# Substitutions in a minibinder against a Streptomycetaceae histidine kinase

The starting design was a 67-residue, three-helix minibinder that lay mainly with its first two helices against a histidine kinase from Streptomycetaceae. All complexes were modeled, and the binding outcomes drawn from them are predictions, not measurements.

Target: MTHHSQLYAPAPQARAARRPFVPRSSANSATTALPTAAERAWLDSFLGTRHLADAEVRRHERRNALHTLRGLQALARFAEERADAFAVSIGVPLSTVELITRRIGNPLVRAQVVGKLIVAAERGVDFRLGPSSWLPDGLDGAGEIGAVFGNLVDNALDAVTGTGRPEPRVRVVLRYDRGIVDLSVYDNGPGVAPHLRDWVFERGSSTKTVSSTRPRGIGLALVRAVAEARNGSVEVRGEEGGGAVFTVRMCAAEQHHGARRHVTCRANTGPSRRLRGDR

Starting design: DREELFELLEEAFNRVVDVFENDDDDEKFERAQREFLLVTFAINRTDPDDEDGLRPAVPYFRELLAE

Predicted starting complex, target first:
């Protein structure tokens, strides 16, 4: 399979309308090497998460950072090349990339979702974005939202690849409503036994000698810590037919040009919206 | 040219991977990420049909990635 189609453009007019993957600069007669103010803000948001915790947590989080960059690289290639040929070359469904691009407005979280799609494909896992997913472009704490999402997905990927399960599958839903982000990650792995559902969020939970088939570690403890710091919560449920659903709710203000709105937010006391198919 | 920027993007990503796999230095990891992101932003700002926008970027990034 030889693919040099990135240099071949049989439909030149198709190239004219594809630049939504990163904040756009409106005036650009000067140098193209220096970042714009919007790009600097993106950098600060992305790199600012490196100060969240001790060295062990920072080292753990380097993997999510790498996957975000992989997502950015892929998004740049999708905009530059024949998107269908590139999707085939990296083994991801083009329709999923298009759905992510259309529904996940925040560019940092979008890059993380694409990065995890690619990681899932490399591990032979069917990764899907729930079609009700939607996030606005500007979100306070996008870096923390990305970190929570990435750790939930890594937990799900580990659950389905460590079990020899046929047709391993992960489904994600990311929603925003009136200052609350709601993230749900379903996997068709072995699930979490009811008596362990509080314990899996403790740091070091994977070091126990319990006969669990799920890897554990720092990631779910970080998810709970970030969610609680944003007046939210995390929970896990069993899924009918097997598997687990991890759901995070947390406060995140939508950012607009100009002043922030003053909103008191609590995401840990209201009912979460149920996922479709979770009754 | 634009193909050269995408080659530099791949080189910058490979450096991030190399630091991730082989080095515990947080400053090196942050620097590798920043260099990759600067190339990414330059690619995003340039029109695929306008090679003049790319000309000053390639030699700048070749020097940046050399260090």
């Amino acid at each position: 399979m030889t693919h040099h189609s990135q240099l071949y453009a049989p439909a030149p007019q198709a190239r004219a309308a594809r630049r939504p993957f990163v904040p756009r600069s409106s005036a650009n007669s000067a140098t193209t090497a220096l970042p714009t103010a919007a790009e600097r803000a993106w950098l600060d948001s992305f790199l600012g998460t490196r100060h969240l915790a001790d060295a062990e947590v920072r080292r753990h989080e380097r993997r999510n950072a790498l996957h975000t960059l992989r997502g950015l690289q892929a998004l740049a290639r999708f905009a530059e090349e024949r998107a269908d040929a590139f999707a085939v070359s990296i083994g991801v469904p083009l329709s999923t990339v298009e759905l992510i691009t259309r529904r996940i407005g925040n560019p940092l979280v979008r890059a993380q979702v694409v990065g995890k799609l690619i990681v899932a494909a490399e591990r032979g896992v069917d990764f899907r974005l729930g079609p009700s997913s939607w996030l606005p472009d500007g979100l306070d704490g996008a870096g923390e939202i990305g970190a929570v999402f990435g750790n939930l997905v890594d937990n799900a990927l580990d659950a389905v690849t460590g079990t020899g399960r046929p047709e391993p599958r992960v489904r994600v839903v990311l929603r925003y409503d009136r200052g609350i982000v709601d993230l749900s990650v379903y996997d068709n792995g072995p699930g979490v036994a009811p008596h362990l559902r509080d314990w899996v969020f403790e740091r070091g939970s994977s070091t126990k000698t319990v006969s669990s088939t799920r890897p554990r570690g720092i990631g779910l403890a970080l998810v709970r810590a970030v969610a609680e710091a944003r007046n939210g919560s995390v929970e896990v449920r069993g899924e009918e037919g097997g598997g687990a659903v991890f759901t995070v709710r947390m406060c995140a203000a939508e950012q607009h040009h100009g002043a922030r709105r003053h909103v008191t937010c609590r995401a840990n006391t209201g009912p979460s919206r149920r996922l479709r198919g979770d009754r | 040219d634009r193909e050269e920027l995408f080659e530099l993007l791949e080189e910058a990503f490979n450096r991030v991977v190399d630091v991730f796999e082989n080095d515990d230095d947080d400053e090196k990891f942050e620097r590798a990420q920043r260099e990759f992101l600067l190339v990414t932003f330059a690619i995003n700002r340039t029109d695929p049909d306008d090679e003049d926008g790319l000309r000053p970027a390639v030699p700048y990034f070749r020097e940046l990635l050399a260090e």

Binder helix 1 followed the target helix bearing Leu66, Leu69 and Gln73. Helix 2 covered target Trp42, Leu43 and Phe46, while helix 3 touched target Ala33. Each mutant was compared with the reference, the best design up to that point. Substituted positions are always the binder's.

## Phenylalanine 6 to arginine, phenylalanine 13 to leucine, glutamate 30 to valine, phenylalanine 41 to asparagine

Phe6 lay against target Ala76, Arg77 and Glu80, Phe13 against Leu66, Leu69, Arg70 and Gln73, Glu30 against Leu47, and Phe41 against Glu39, Trp42 and Leu43. The mutant came out behind in the prediction. Arg6 and Asn41 found polar partners in target Glu80 and Glu39, but Leu13 missed Leu66, and these gains perhaps could not offset the lost aromatic packing.

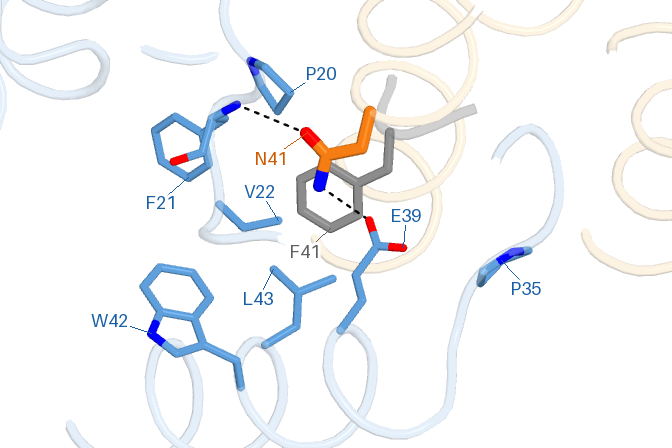
Phenylalanine 41 to asparagine near target Glu39, Trp42 and Leu43, with the old side chain gray, the new orange and target residues blue. Each close-up shows one of several predicted models, with close polar atoms joined by dashes; the discussion ignores those that don't recur across predictions.

## Glutamate 10 to threonine, phenylalanine 29 to glutamate, leucine 37 to phenylalanine, phenylalanine 61 to lysine

Glu10 grazed target Gln73, Phe29 met Arg62 and Ala65, Leu37 met Trp42, Leu43, Phe46 and Leu69, and Phe61 met Ala33. The calculation strongly disfavored this mutant. Phe37 additionally reached target Leu72 and Glu29 paired with Arg62, but nonpolar contacts to Ala65 and Ala33 from positions 29 and 61 disappeared, a plausible cost.

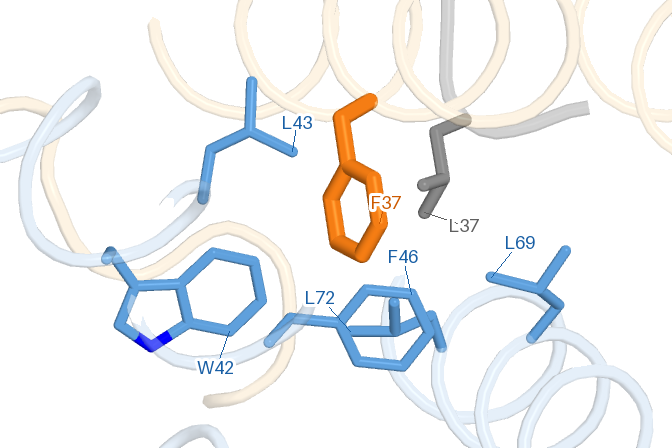
Leucine 37 to phenylalanine among target Trp42, Leu43, Phe46, Leu69 and Leu72.

## Valine 16 to aspartate, phenylalanine 20 to isoleucine, phenylalanine 41 to asparagine

Val16 touched target Leu69, Phe20 covered Arg62, Arg63 and Leu66, and Phe41 adjoined Trp42. This mutant was far inferior by the score and could not be placed reliably. Burying aspartate against a leucine may have contributed.

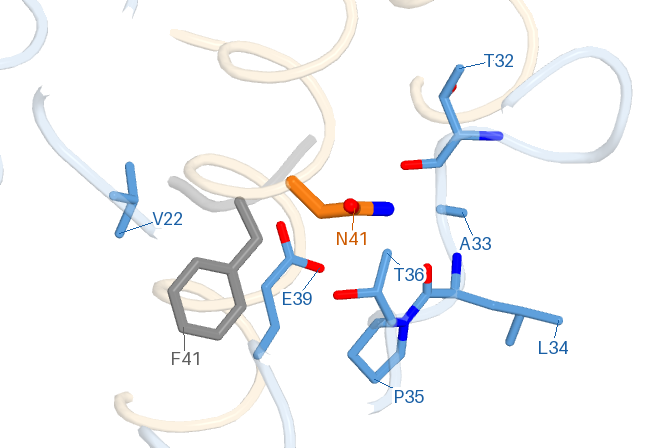
Phenylalanine 41 to asparagine, overlaid on the earlier pose, near target Ala33, Leu34 and Glu39.

## Leucine 9 to glutamate, alanine 42 to glutamine, arginine 45 to glutamate

Leu9 rested on target Gln73 and Ala42 brushed Thr32. Arg45 hydrogen-bonded to the backbone of target Thr32 and Leu34 and formed a salt bridge with Glu39. The prediction put the mutant behind. Glu9 kept its contact, but Gln42 and Glu45 had no lasting partners; glutamate probably suited neither backbone carbonyls nor an acidic neighbor.

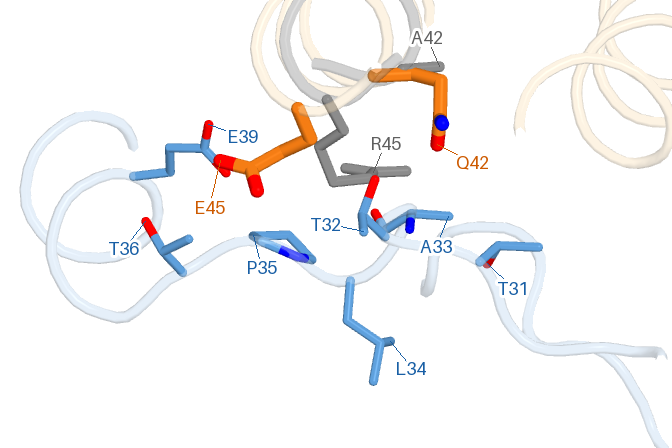
Arginine 45 to glutamate and alanine 42 to glutamine beside target Thr32, Leu34 and Glu39.

## Aspartate 23 to tryptophan, aspartate 24 to glutamine, asparagine 44 to leucine, arginine 45 to asparagine

Asp23 and Asp24, in the first loop, engaged target Arg62 and Arg59. Asn44 touched target Val22, and Arg45 held the Thr32–Leu34 backbone. The mutant was disfavored by the calculation. Trp23 lay across both arginines and Leu44 reached target Ala76, but Gln24 lost its salt bridge. Asn45 hydrogen-bonded to target Glu39 yet seemed too short to retain the backbone bonds.

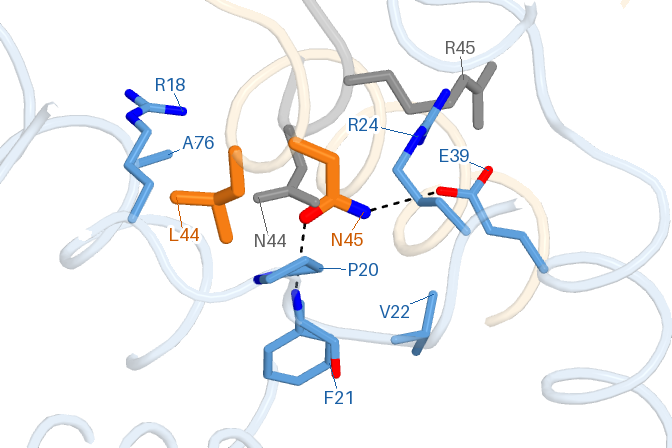
Arginine 45 to asparagine and asparagine 44 to leucine near target Arg18, Glu39 and Ala76.

## Phenylalanine 13 to aspartate, phenylalanine 20 to tyrosine, phenylalanine 36 to tryptophan, phenylalanine 41 to lysine

These four rings together covered target Trp42, Leu43, Leu66, Leu69 and Leu72. The mutant came out far behind in the prediction, with no dependable pose. A charge at position 13, facing leucines, was a likely liability, though no substitution was isolated.

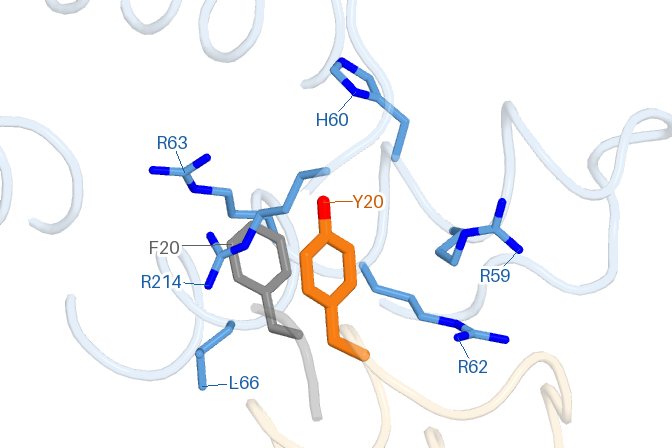
Phenylalanine 20 to tyrosine near target Arg59, Arg62, Arg63 and Leu66.

## Glutamate 3 to glutamine, phenylalanine 6 to isoleucine, phenylalanine 20 to leucine, phenylalanine 61 to methionine

Glu3 had no stable partner; the three rings sat near target Ala76 and Arg77, Arg63, and Ala33, respectively. By the score, the mutant was inferior. Ile6 kept only target Glu80, Leu20 lost Arg63, and Met61 merely skimmed Ala33, suggesting that aliphatic side chains covered too little surface.

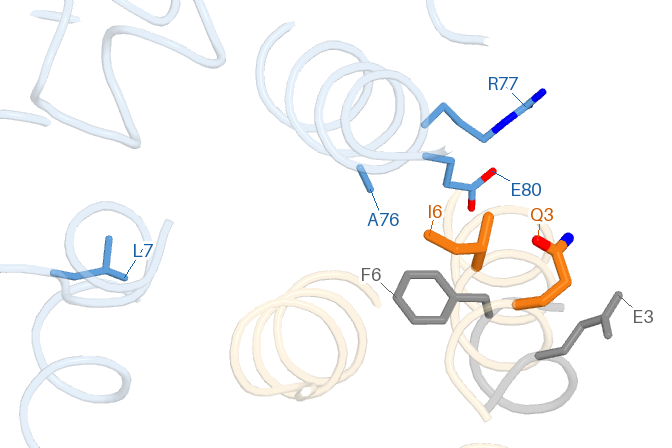
Phenylalanine 6 to isoleucine and glutamate 3 to glutamine near target Ala76, Arg77 and Glu80.

## Glutamate 30 to valine, leucine 38 to methionine, proline 56 to glutamate

Glu30 rested on target Leu47 and Leu38 on Pro35, while Pro56 made no lasting contact. The mutant came out ahead in the prediction and became the reference, carrying all three substitutions forward. Val30 offered target Leu47 a nonpolar partner, Met38 extended to Leu43, and Glu56 touched Leu34. Better hydrophobic matching may have helped, although valine 30 had also appeared in a disfavored combination.

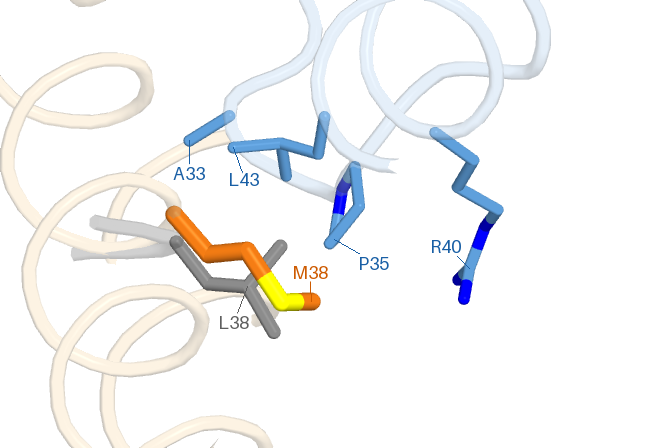
Leucine 38 to methionine near target Pro35 and Leu43.

## Phenylalanine 6 to arginine, glutamine 33 to methionine, arginine 34 to glutamate, phenylalanine 41 to asparagine

Phe6 still adjoined target Arg77, Gln33 touched Leu47 and Leu69, Arg34 paired with Asp44, and Phe41 spanned Phe21 to Leu43. The prediction was essentially level, so the reference stayed. Met33 reached target Trp42, Leu43 and Phe46, Glu34 paired with Arg40, and Asn41 bonded to backbone. Arg6 paired with target Glu80 but sat near the like-charged Arg77, possibly offsetting gains.

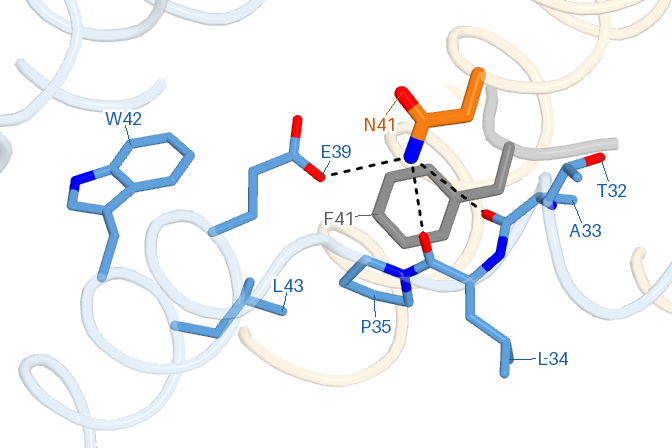
Phenylalanine 41 to asparagine beside target Ala33, Leu34 and Glu39.

## Valine 19 to alanine, phenylalanine 41 to glutamine, asparagine 44 to valine

Val19 grazed target Arg62, Phe41 retained its broad contacts, and Asn44 hydrogen-bonded to the Phe21 backbone. The calculation disfavored the mutant. Val44 touched target Leu34 but lost the hydrogen bond. Gln41 made only glancing contacts, apparently replacing neither the ring's packing nor the bonds seen with asparagine.

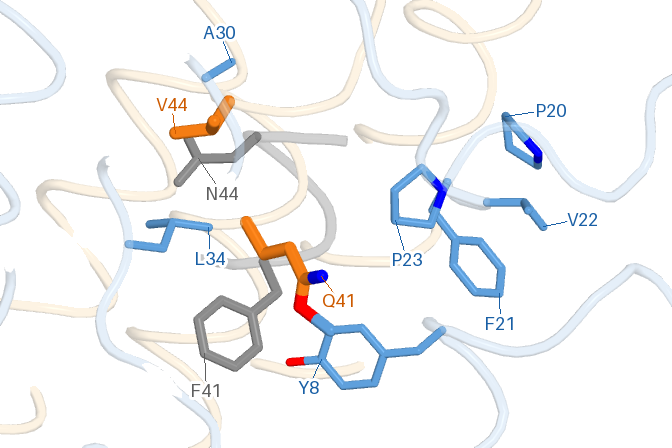
Phenylalanine 41 to glutamine and asparagine 44 to valine near target Phe21, Pro23 and Leu34.

## Arginine 34 to aspartate, arginine 45 to threonine, glutamate 56 to leucine

Arg34 paired with target Asp44, Arg45 engaged Glu39 and the Thr32–Leu34 backbone, and Glu56 touched Leu34. The mutant was inferior by the score. All three replacements largely left the target, and the loss of both arginines' polar bonds probably mattered.

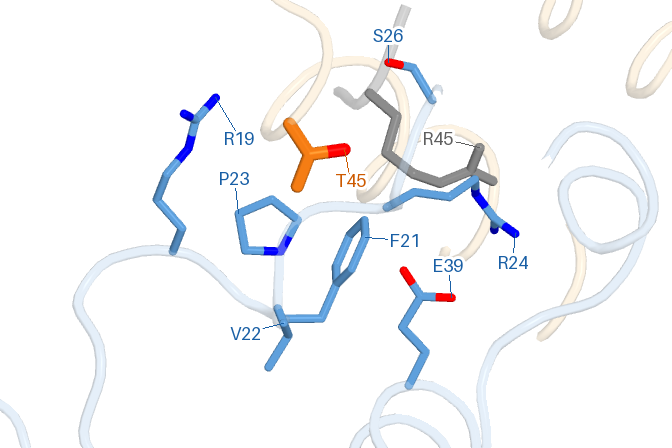
Arginine 45 to threonine near target Arg19, Val22 and Glu39.

## Phenylalanine 20 to tryptophan, glutamine 33 to methionine, threonine 40 to histidine, phenylalanine 41 to asparagine

Phe20 lay on target Arg59, Arg62, Arg63 and Leu66, Gln33 on Leu47 and Leu69, and Phe41 beside Trp42; Thr40 lacked a steady partner. The calculation favored this mutant, which became the reference with all four substitutions.

Trp20 kept the ring's contacts and added hydrogen bonding to the target Arg59 backbone. Met33 filled the patch of target Trp42, Leu43, Phe46, Ala65 and Leu69, His40 reached Leu72, and Asn41 bonded to Glu39 and the Ala33 backbone. Met33 and Asn41 had already appeared in a level mutant, so Trp20 or His40 may have made the difference, though that mutant also carried other changes.

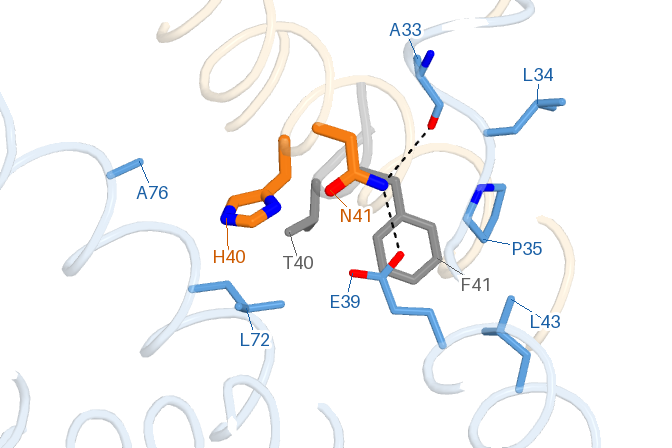
Phenylalanine 41 to asparagine and threonine 40 to histidine near target Ala33, Glu39 and Leu72.

## Glutamate 21 to aspartate, glutamate 27 to arginine, aspartate 52 to glutamate, glutamate 56 to glutamine

Glu21 and Glu27 brushed target Arg59 and Leu47, Glu56 touched Ser26, and Asp52 had no steady partner. The prediction placed the mutant far behind. It adopted a different pose, which these peripheral contacts did not explain.

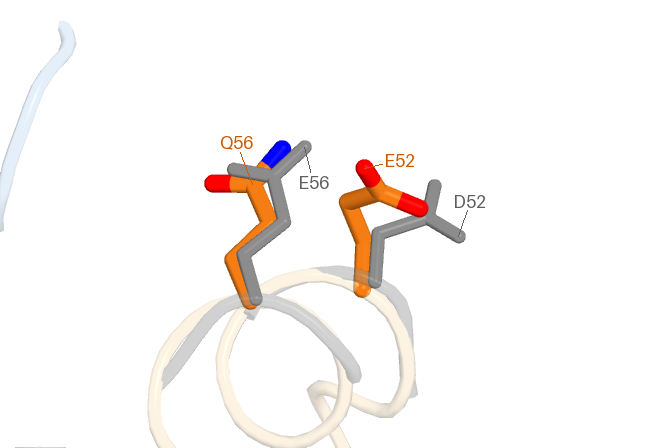
Glutamate 56 to glutamine and aspartate 52 to glutamate, with the old binder overlaid on the new pose and no target residue close enough to draw.

## Phenylalanine 29 to glutamate, phenylalanine 36 to valine, aspartate 52 to histidine

Phe29 nestled among target Phe46, Arg62 and Ala65, Phe36 covered Leu69 and Leu72, and Asp52 remained unengaged. The score ranked the mutant inferior. Val36 lost target Leu72, and Glu29 again traded packing for a salt bridge with Arg62, apparently a poor exchange.

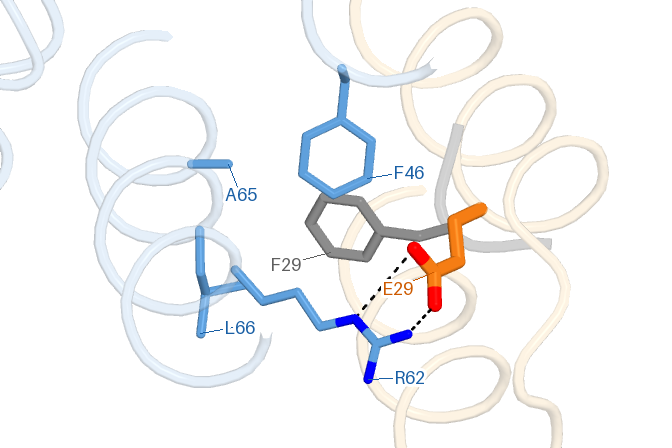
Phenylalanine 29 to glutamate among target Phe46, Arg62 and Ala65.

## Phenylalanine 6 to glutamine, glutamate 10 to serine, aspartate 49 to alanine, phenylalanine 61 to isoleucine

Phe6 covered target Ala76, Arg77 and Glu80, Glu10 engaged Arg70 and Gln73, and Phe61 touched Ala33; Asp49 had no stable contact. The mutant came out behind in the prediction. Gln6 hydrogen-bonded to target Glu80 but lost Ala76, Ser10 kept only Gln73, and Ile61 disengaged. These losses may have accumulated.

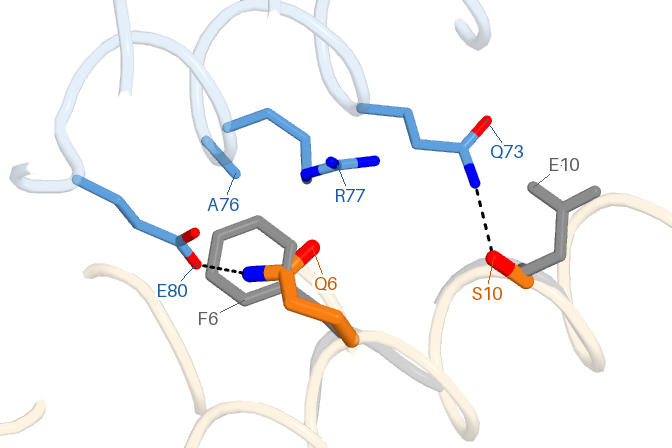
Phenylalanine 6 to glutamine and glutamate 10 to serine near target Gln73, Arg77 and Glu80, with the old binder overlaid on the new pose.

## Glutamate 3 to aspartate, glutamate 21 to alanine, aspartate 24 to alanine, aspartate 52 to alanine

Glu3 and Asp24 paired with target Arg77 and Arg58, Glu21 grazed Arg59, and Asp52 was unengaged. The calculation found little difference, and the reference stayed. Both salt bridges disappeared, but Ala24 made a backbone hydrogen bond to target Arg62 and binder Asp23 paired with Arg59, suggesting that these edge interactions were replaceable.

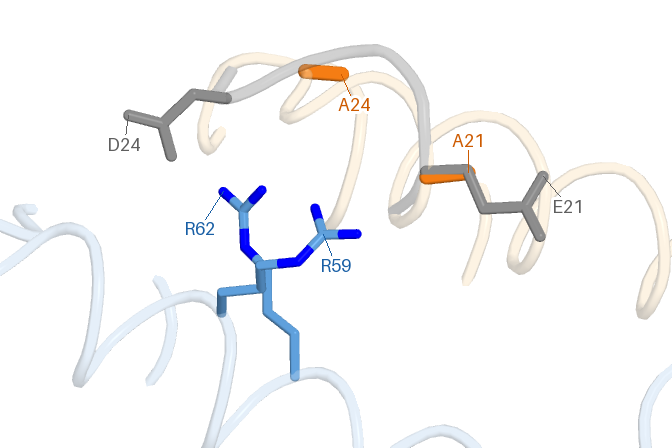
Aspartate 24 to alanine and glutamate 21 to alanine near target Arg59 and Arg62, with the old binder overlaid on the new pose.

## The final design and the target's preferences

The best design carried Trp20, Val30, Met33, Met38, His40, Asn41 and Glu56. It came out far ahead of the start in the prediction, with a confidently modeled interface.

Final design: DREELFELLEEAFNRVVDVWENDDDDEKFVRAMREFLMVHNAINRTDPDDEDGLREAVPYFRELLAE

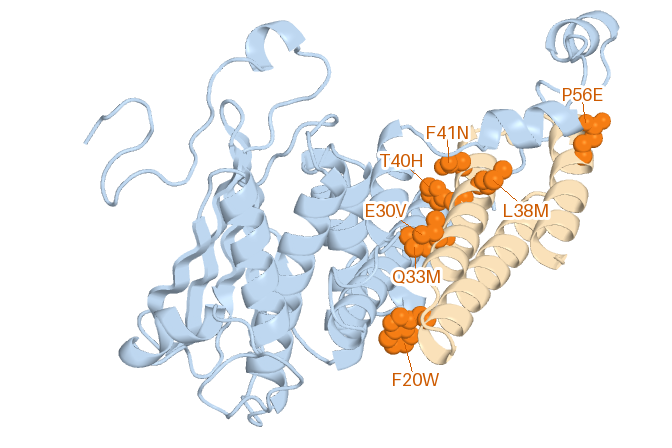
The final complex, with the target pale blue, the binder pale orange and side chains differing from the start as orange spheres.

Because substitutions came in groups, preferences at single positions remained inferences. The predictions favored a continuous nonpolar face over target Trp42, Leu43, Phe46, Leu66 and Leu69, supplied by binder Phe13, Val16, Phe29, Val30, Met33, Phe36 and Leu37. They also favored tryptophan at position 20 against the target's arginines, and phenylalanines at 6 and 61 on the flanks.

At the target's Thr32–Glu39 segment, the calculation favored keeping binder Arg45 for its backbone hydrogen bonds and accepted Asn41 in some combinations. Acidic residues at the rim complemented the target's arginines, although the salt bridges from positions 3 and 24 appeared dispensable. Combinations that put charge at 13, 16 or 29, replaced Arg45 or trimmed several aromatic rings were generally disfavored.